Side chains at the interface of a histidinol-phosphatase minibinder

The surface this binder covers on bacterial histidinol-phosphatase includes a polar pocket lined with histidines and acidic residues, a neighbouring hydrophobic patch, and a stretch of exposed backbone. The binder is a helical protein of 64 residues. All structures and effects described here come from a computational model and have not been verified by experiment.

Target sequence: MTTIAIANNTDTKNPNKPYQFRCFRDLQWSDINCDLHMHTSWTDGKARVSDILQLSVQKGLSCVAFTEHVRKSTNWFPEFVQEVRSYAEAYPQLRVLVGCEAKALDTNGGFDVSEEILAECDLVLGSVHRFPNGQGGYINVSRLTLEEFAQIEFELALGLLKFAPIDVLAHPGGMYSRLHDEFPTDFMRELMKVSLERKIAVEINTYYLRNLPNFLELCAEINPYVSIGSDVHRLEQLANCRDQLHGLGVGAP

Starting binder sequence: SLTVEEARALKAELEASDEPSEEDDFIVQALELLIAAMSGSDSRIEITDEQQARYLRAVEEYMQ

The predicted pose of the binder on its target:
């Protein structure tokens, strides 16, 4: 019988949360040996939980988090949690977290997850995907200037940081980056400053970031708490963020 | 090659989904920019030829 306390991190910025994030400048090599953002065949990922766990051990990861897409209406989350925890018993050397990724619904910290799901999570990711129009639908982005697009994405993310019970702000500025170009530096800096004040990690997300070195320069400047996330949808993406950060020497002695 | 009519139909199909994936969210937004560019409608943003080609590739891969 394996307990979750083998690598239990009780010195957290929120004493009721099991995972402790480091500020960027305090990262050591071992802190980066994780992947805290992944999807599975439960939603839009291609890999099963069991395959990801097996590969995680083969890649020498010390910690992983399964962070599935949810909505307030999601009814399968308890079964997902049971599956993750059951399979994790075979890998006592690996710290396995289970959580969710929920998208912002407004600029006041509303996000698409139920209280029942939150109660089952070790880790909660808040993200911005589509832009709510305030009437139950979404803004058509062709009707926005680049400045308006960036401003709306910024305000949705800021709302999550200020008002939502999240541990991580996932892929900040990601929609702008994917559709257009690098998210405005001033907005990113402000998100990092608020995340530090709120003791919420900003995600280093190698799936969405267009300019990892530039993002890391901001992290070094602001020193926010950071989360290591590959946003895994296919098995070959596992540990991509760790590998890129290690390749750049982040956390090296 | 994708026509404006095909892009609109795909967008409508994705908008009707009760369980949109992360990629669905991106593809809908890419389609909105593509439709505006291809139809010559009043877009508040002009995408470059490179962006248009990139979105078209993403949509084609998605439909695969």
């Amino acid at each position: 019988m394996t307990t979750i306390a083998i690598a239990n991190n009780t010195d957290t910025k929120n004493p009721n949360k099991p995972y402790q994030f480091r500020c960027f400048r305090d990262l050591q090599w071992s802190d980066i040996n994780c992947d805290l953002h992944m999807h599975t065949s439960w939603t839009d990922g291609k890999a099963r939980v069991s395959d990801i766990l097996q590969l995680s051990v083969q890649k020498g990861l010390s910690c992983v988090a399964f962070t599935e897409h949810v909505r307030k209406s999601t009814n399968w989350f308890p079964e997902f949690v049971q599956e993750v925890r059951s399979y994790a018993e075979a890998y006592p050397q690996l710290r396995v977290l289970v959580g969710c990724e929920a998208k912002a619904l407004d600029t006041n910290g509303g996000f698409d997850v139920s209280e029942e799901i939150l109660a089952e999570c070790d880790l909660v990711l808040g993200s911005v995907h589509r832009f709510p129009n305030g009437q139950g639908g979404y803004i058509n982005v062709s009707r926005l200037t680049l400045e308006e697009f960036a401003q709306i994405e910024f305000e949705l993310a800021l709302g999550l940081l200020k008002f939502a019970p999240i541990d991580v702000l996932a892929h900040p500025g990601g929609m702008y980056s994917r559709l257009h170009d690098e998210f405005p530096t001033d907005f990113m800096r402000e998100l990092m400053k608020v995340s530090l004040e709120r003791k919420i990690a900003v995600e280093i997300n190698t799936y969405y970031l267009r300019n990892l070195p530039n993002f890391l320069e901001l992290c070094a400047e602001i020193n926010p708490y950071v989360s290591i996330g590959s946003d895994v949808h296919r098995l070959e993406q596992l540990a991509n963020c760790r590998d890129q950060l290690h390749g750049l020497g982040v956390g090296a002695p | 090659s994708l026509t404006v009519e095909e892009a609109r139909a795909l967008k409508a199909e994705l908008e009707a989904s009760d369980e949109p994936s992360e990629e669905d969210d991106f593809i809908v937004q890419a389609l909105e920019l593509l439709i505006a560019a291809m139809s010559g409608s009043d877009s508040r943003i002009e995408i470059t030829d490179e962006q248009q080609a990139r979105y078209l590739r993403a949509v084609e891969e998605y439909m695969q």

Every substitution is in the binder, and each mutant is compared with the parent sequence, the best design up to that point.

True or false: tyrosine in place of Glu22, methionine in place of Leu33 and leucine in place of Ala36 are predicted to cost some binding. False; binding is retained. On the binder's second helix, Glu22 hydrogen-bonds to target Tyr208 and His233, but lies near the like charges of Asp44, Glu101 and Asp231. Tyrosine trades these for contacts with target Lys103 and the backbone of Glu101, so gains and losses may cancel. Met33 and Leu36 add contact with target His180 and Ser142, respectively.

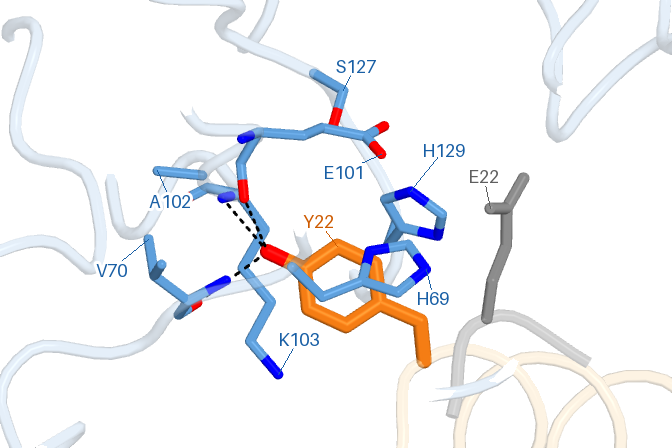
Tyrosine (orange) in place of Glu22 (gray), with target residues including His69, Lys103 and His129 in blue. Each close-up shows one of several predicted models, with close polar atoms joined by dashes; the text follows the consensus of the predictions, so the two can differ.

For predicted binding, is tyrosine in place of Glu22, with isoleucine in place of Glu23 and tyrosine in place of Ser43, an upgrade or a downgrade? A downgrade. This time Tyr22 lies outside the pocket, against target Thr43 and Trp76. Ile23 loses the salt bridge to target Arg178, and Tyr43 loses the hydrogen bond to the backbone of target Ser142. Since Tyr22 was tolerated before, its companions probably contribute.

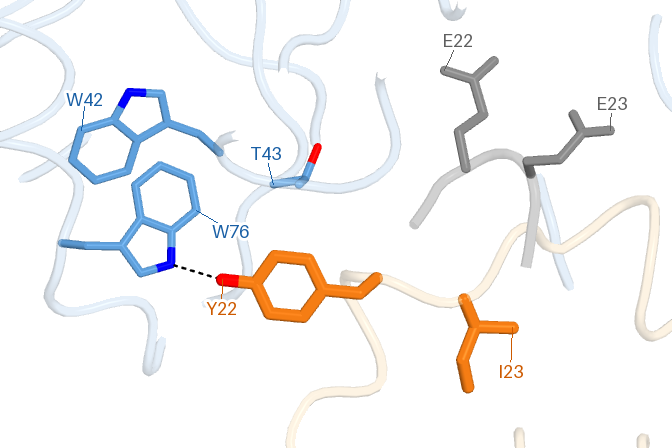
Tyrosine in place of Glu22 and isoleucine in place of Glu23, with the parent overlaid, alongside target Thr43 and Trp76.

Suppose you could order a mutant with lysine in place of Glu23, glutamate in place of Asp25 and tryptophan in place of Tyr55. Is it expected to bind better or worse? About the same. Glu25 keeps the salt bridge to target Lys103, and Trp55, on the third helix, holds target Leu179 as tyrosine did. Lys23 gives up the bridge to target Arg178, which therefore seems dispensable.

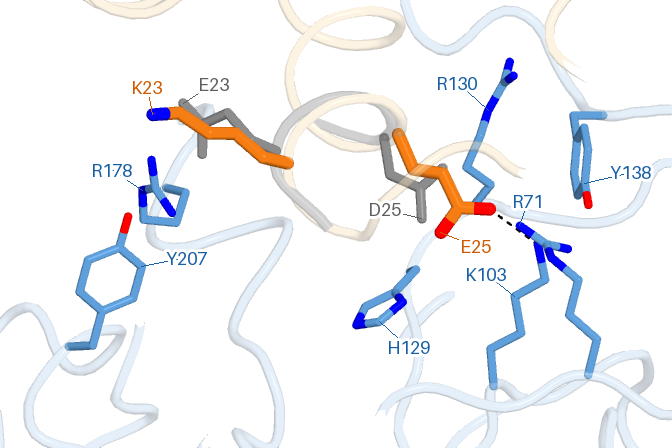
Glutamate in place of Asp25 and lysine in place of Glu23, with target Lys103, Arg130 and Arg178.

With aspartate in place of Pro20 and glutamine in place of both Phe26 and Glu32, is the modelled binding tighter or looser? Looser. Asp20 gains salt bridges to target Arg71 and Lys103, but Gln32 loses one to Arg130. Gln26 swaps the ring's packing against target Arg178 and Leu179 for polar contacts, and that lost hydrophobic cover may outweigh the gains.

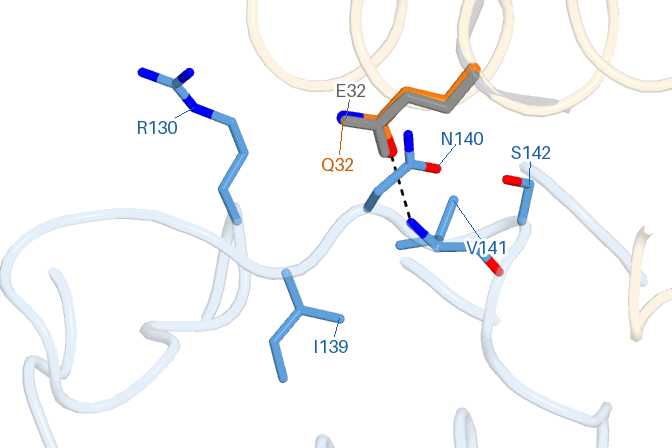
Glutamine in place of Glu32, with target Arg130, Asn140 and Val141.

Is tyrosine in place of Asp25, with lysine in place of both Arg44 and Arg54, predicted to harm or help the complex? Neither; it is roughly neutral. Tyr25 rests against target Lys103, His129 and Arg130 without aspartate's polar bonds. In the binder's loop, Lys44 preserves the backbone pairing with target Ser142 and the salt bridge to Glu148. Lys54 loses a hydrogen bond to the backbone of target Arg178, at little apparent cost.

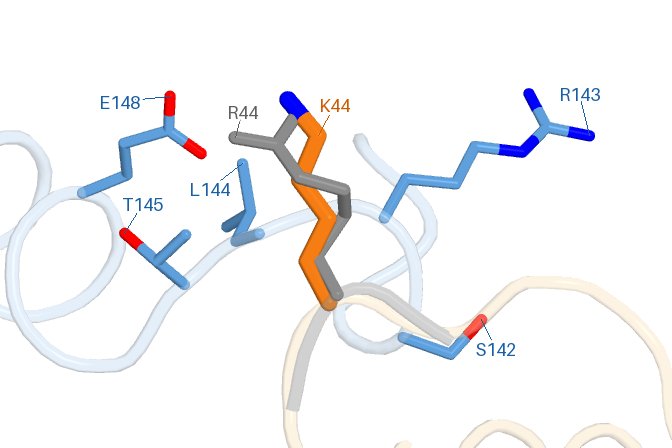
Lysine in place of Arg44, with target Ser142 through Thr145 and Glu148.

True or false: aspartate in place of both Glu22 and Glu32, with asparagine in place of Asp25, is expected to weaken binding. False; it holds steady. Asp22 hydrogen-bonds to target His69, His129 and His233 and takes over the Lys103 salt bridge that Asn25 cannot make. Asp32 loses the bridge to target Arg130 but still bonds to the backbone of Val141.

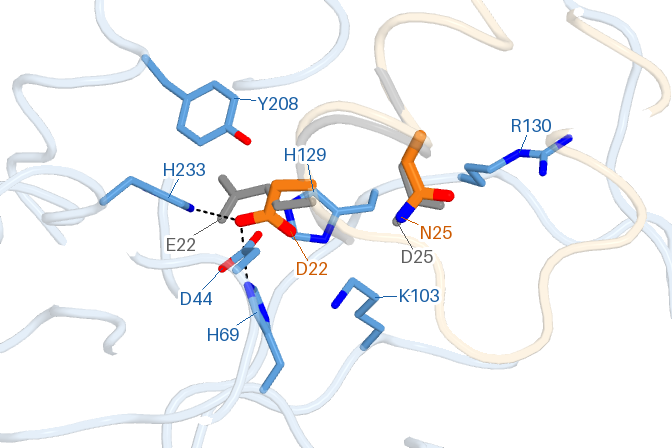
Aspartate in place of Glu22 and asparagine in place of Asp25, with target His69, Lys103 and His129.

Does the model make aspartate in place of Glu22, arginine in place of Glu32 and serine in place of Arg44 an upgrade or a downgrade? A large downgrade. No reliable binding arrangement emerges, so contacts cannot explain it. Asp22 was just tolerated, which casts suspicion on the others: Arg32 could repel target Arg130, and Ser44 cannot form a salt bridge with target Glu148.

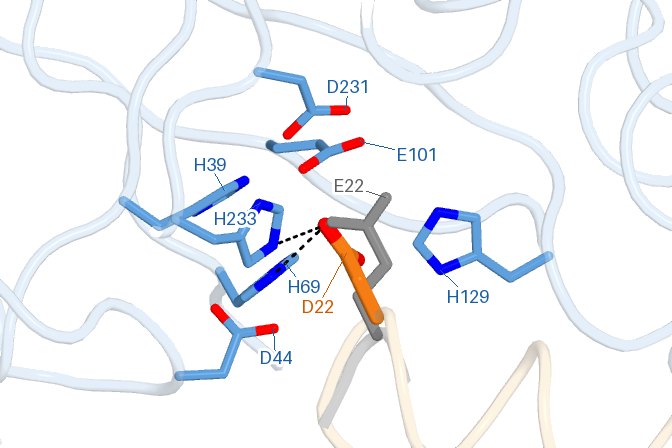
Aspartate in place of Glu22, with target His69, His129 and His233.

Would a mutant with tyrosine in place of both Lys11 and Gln29, and leucine in place of Ile45, be predicted to bind better or worse? Much the same. Tyr11 only grazes the target. Tyr29 extends glutamine's reach to target Phe149 and Met175, and Leu45 adds Leu144 and Thr145. The contacts do not reveal why this extra packing brings no gain.

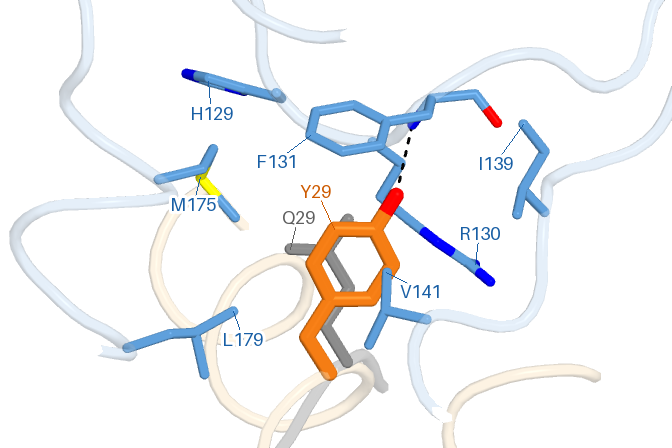
Tyrosine in place of Gln29, with target Phe131, Val141, Met175 and Leu179.

Is tighter or looser binding expected from tyrosine in place of Asp25 and methionine in place of both Gln29 and Ile45? Tighter, and this mutant becomes the parent sequence. Met29 trades a hydrogen bond to the backbone of target His129 for wider packing, including Val141, Phe149, Met175 and Leu179. Met45 also reaches target Phe149 and pairs its backbone with that of Leu144. Tyr25 sits as it did in an earlier neutral mutant, so the flexible methionines, which may mould to the hydrophobic patch, are the likelier contributors.

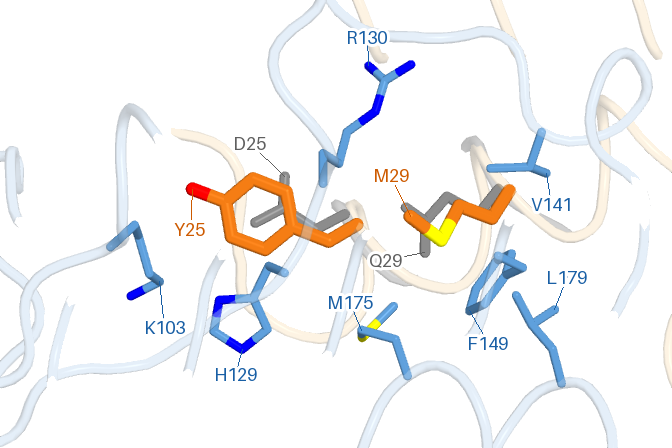
Methionine in place of Gln29 and tyrosine in place of Asp25, with target Arg130, Val141, Phe149 and Met175.

Are leucine in place of Pro20, glycine in place of Ser21 and aspartate in place of Glu22 harmful or helpful in the model? Helpful; all three join the parent sequence. Asp22 keeps glutamate's hydrogen bonds, adds one to target His69, and lies against Tyr207 and His233. Leu20 and Gly21 make little contact, but may let the loop before the second helix seat the shorter acid. No substitution can take sole credit, especially as Asp22 brought no gain in other company.

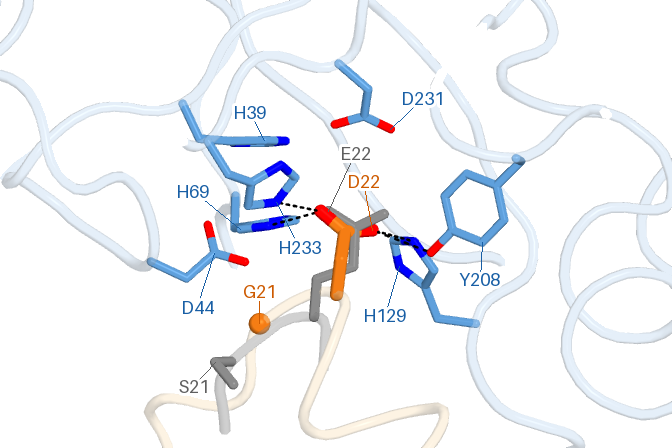
Aspartate in place of Glu22 and glycine in place of Ser21, with target Asp44, His69, Tyr208 and His233.

True or false: tryptophan in place of both Asp18 and Met29, with leucine in place of Asp22, is predicted to cost binding. True, and heavily. Leu22 shifts toward target His171 and Met175, and its side chain cannot supply aspartate's hydrogen bonds. Trp18 loses a backbone hydrogen bond to target Arg71, and bulky Trp29 loses contact with Leu179. Any of these could contribute.

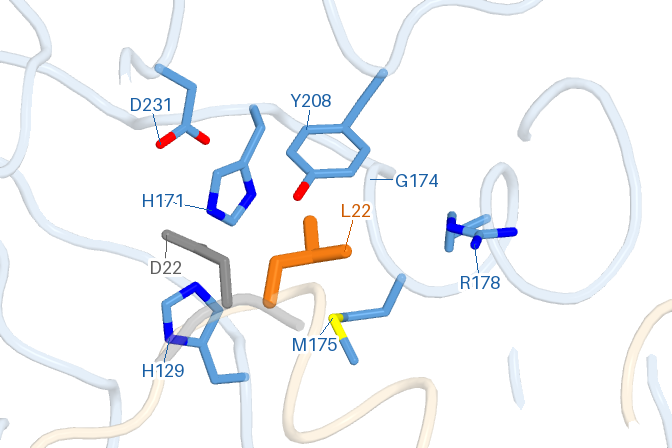
Leucine in place of Asp22, with target His129, His171, Met175 and Tyr208.

Is arginine in place of Glu13, with lysine in place of both Arg44 and Arg54, a predicted upgrade or downgrade? A sideways move. Binder position 13 makes no lasting contact either way. Lys44 again bridges to target Glu148, and Lys54 keeps the bond to the backbone of Arg178, suggesting that either long, positive side chain will serve.

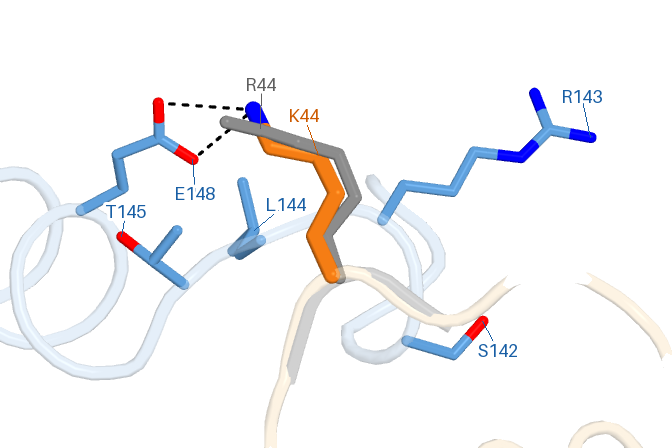
Lysine in place of Arg44, with target Ser142, Arg143 and Glu148.

If you ordered glycine in place of Asp22, alanine in place of Phe26 and histidine in place of Arg44, should you expect better or worse binding? Far worse. Gly22 loses the pocket's hydrogen bonds, Ala26 scarcely reaches target Arg178 and Leu179, and His44 loses Leu144, Thr145 and the Glu148 salt bridge. All three regions of the interface thin out together, so the blame cannot be divided.

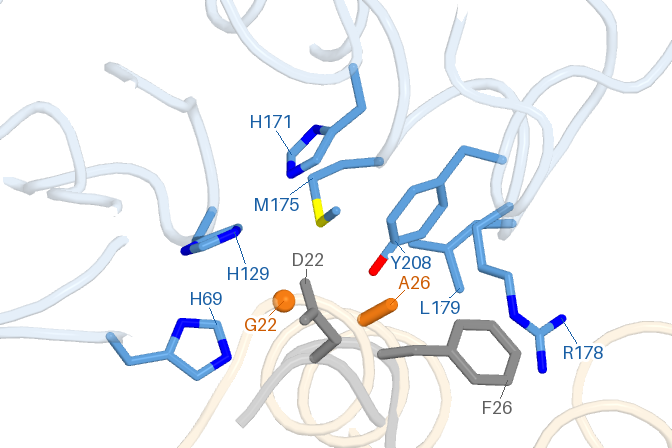
Glycine in place of Asp22 and alanine in place of Phe26, with target His69, His129, Arg178 and Leu179.

With leucine in place of Met29 and tyrosine in place of both Arg44 and Met45, is computed binding tighter or looser? Much looser. Neither Leu29 nor Tyr45 packs against target Phe149 as the methionines did. Tyr45 gains a hydrogen bond to target His180 but loses the backbone pairing with Leu144. Tyr44 keeps arginine's packing without its salt bridge, hinting that charge matters here.

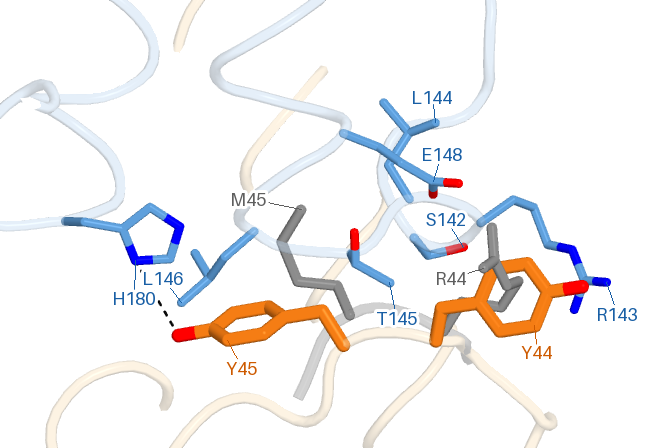
Tyrosine in place of both Met45 and Arg44, with target Leu144, Glu148 and His180.

Are methionine in place of Glu23, arginine in place of Glu32 and proline in place of Ala36 expected to harm or help? They are very harmful. The model cannot place this binder with confidence, leaving only conjecture. Proline may disrupt the second helix, Arg32 again brings positive charge toward target Arg130, and Met23 cannot form the bridge to Arg178.

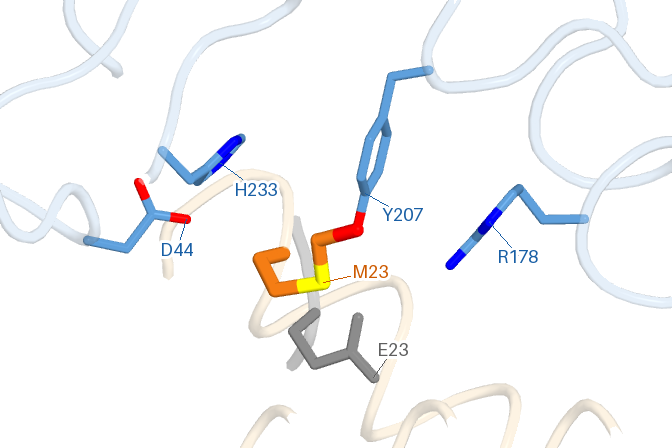
Methionine in place of Glu23, with target Asp44, Arg178 and Tyr207.

True or false: aspartate in place of Glu19, lysine in place of Asp22 and leucine in place of Arg54 are predicted to reduce binding. True, severely. There is no dependable bound structure to interpret. Glu19 had only brushed the target, so the other substitutions are likelier causes. Despite the nearby target acids, lysine may fit poorly among the histidines, and leucine's side chain cannot bond to the backbone of target Arg178 or Leu179.

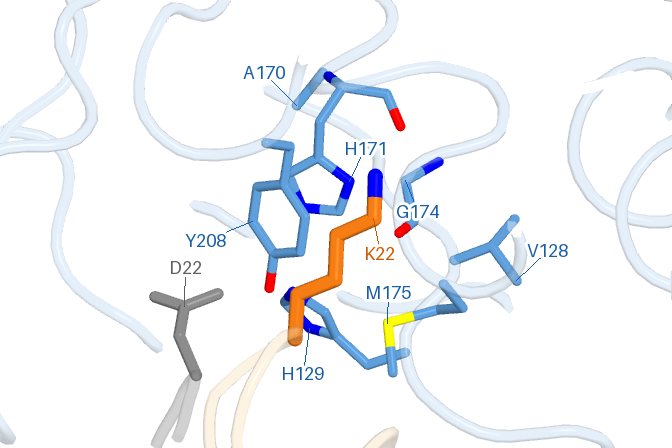
Lysine in place of Asp22, overlaid on the parent's pose, with target His129, His171 and Tyr208.

The best design overall carries Leu20, Gly21, Asp22, Tyr25, Met29 and Met45. It is predicted to bind better than the starting sequence, with a confidently modelled interface.

Final binder sequence: SLTVEEARALKAELEASDELGDEDYFIVMALELLIAAMSGSDSRMEITDEQQARYLRAVEEYMQ

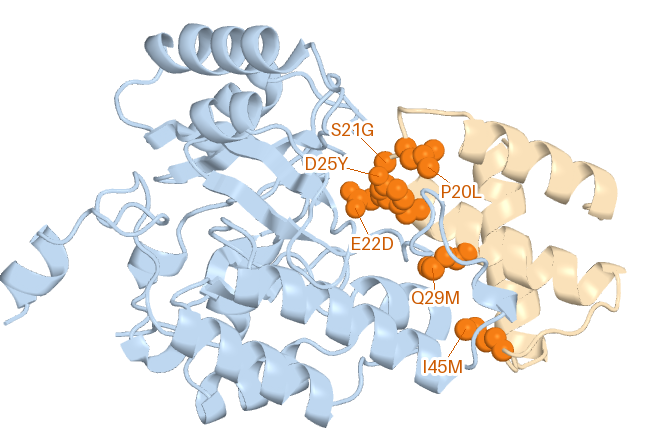
The final complex, with the target in pale blue, the binder in pale orange and the substituted side chains as orange spheres.

Because substitutions came in groups, the lessons for single positions remain inferences. In the histidine pocket, the predictions favor an acid at binder position 22, best as aspartate following Leu20 and Gly21, although tyrosine is tolerated in one setting. Over the target's hydrophobic patch of Val141, Phe149, Met175 and Leu179, they favor flexible methionines at binder positions 29 and 45, with Phe26 and an aromatic residue at 55 covering Leu179. Arginine or lysine suits position 44, pairing with target Glu148, and also position 54. An acid at 32 can bond to the backbone of target Val141, while position 25 accepts varied side chains. The predictions argue against leucine, glycine or lysine at 22, removing the ring at 26, arginine at 32, proline at 36 and losing the positive charge at 44.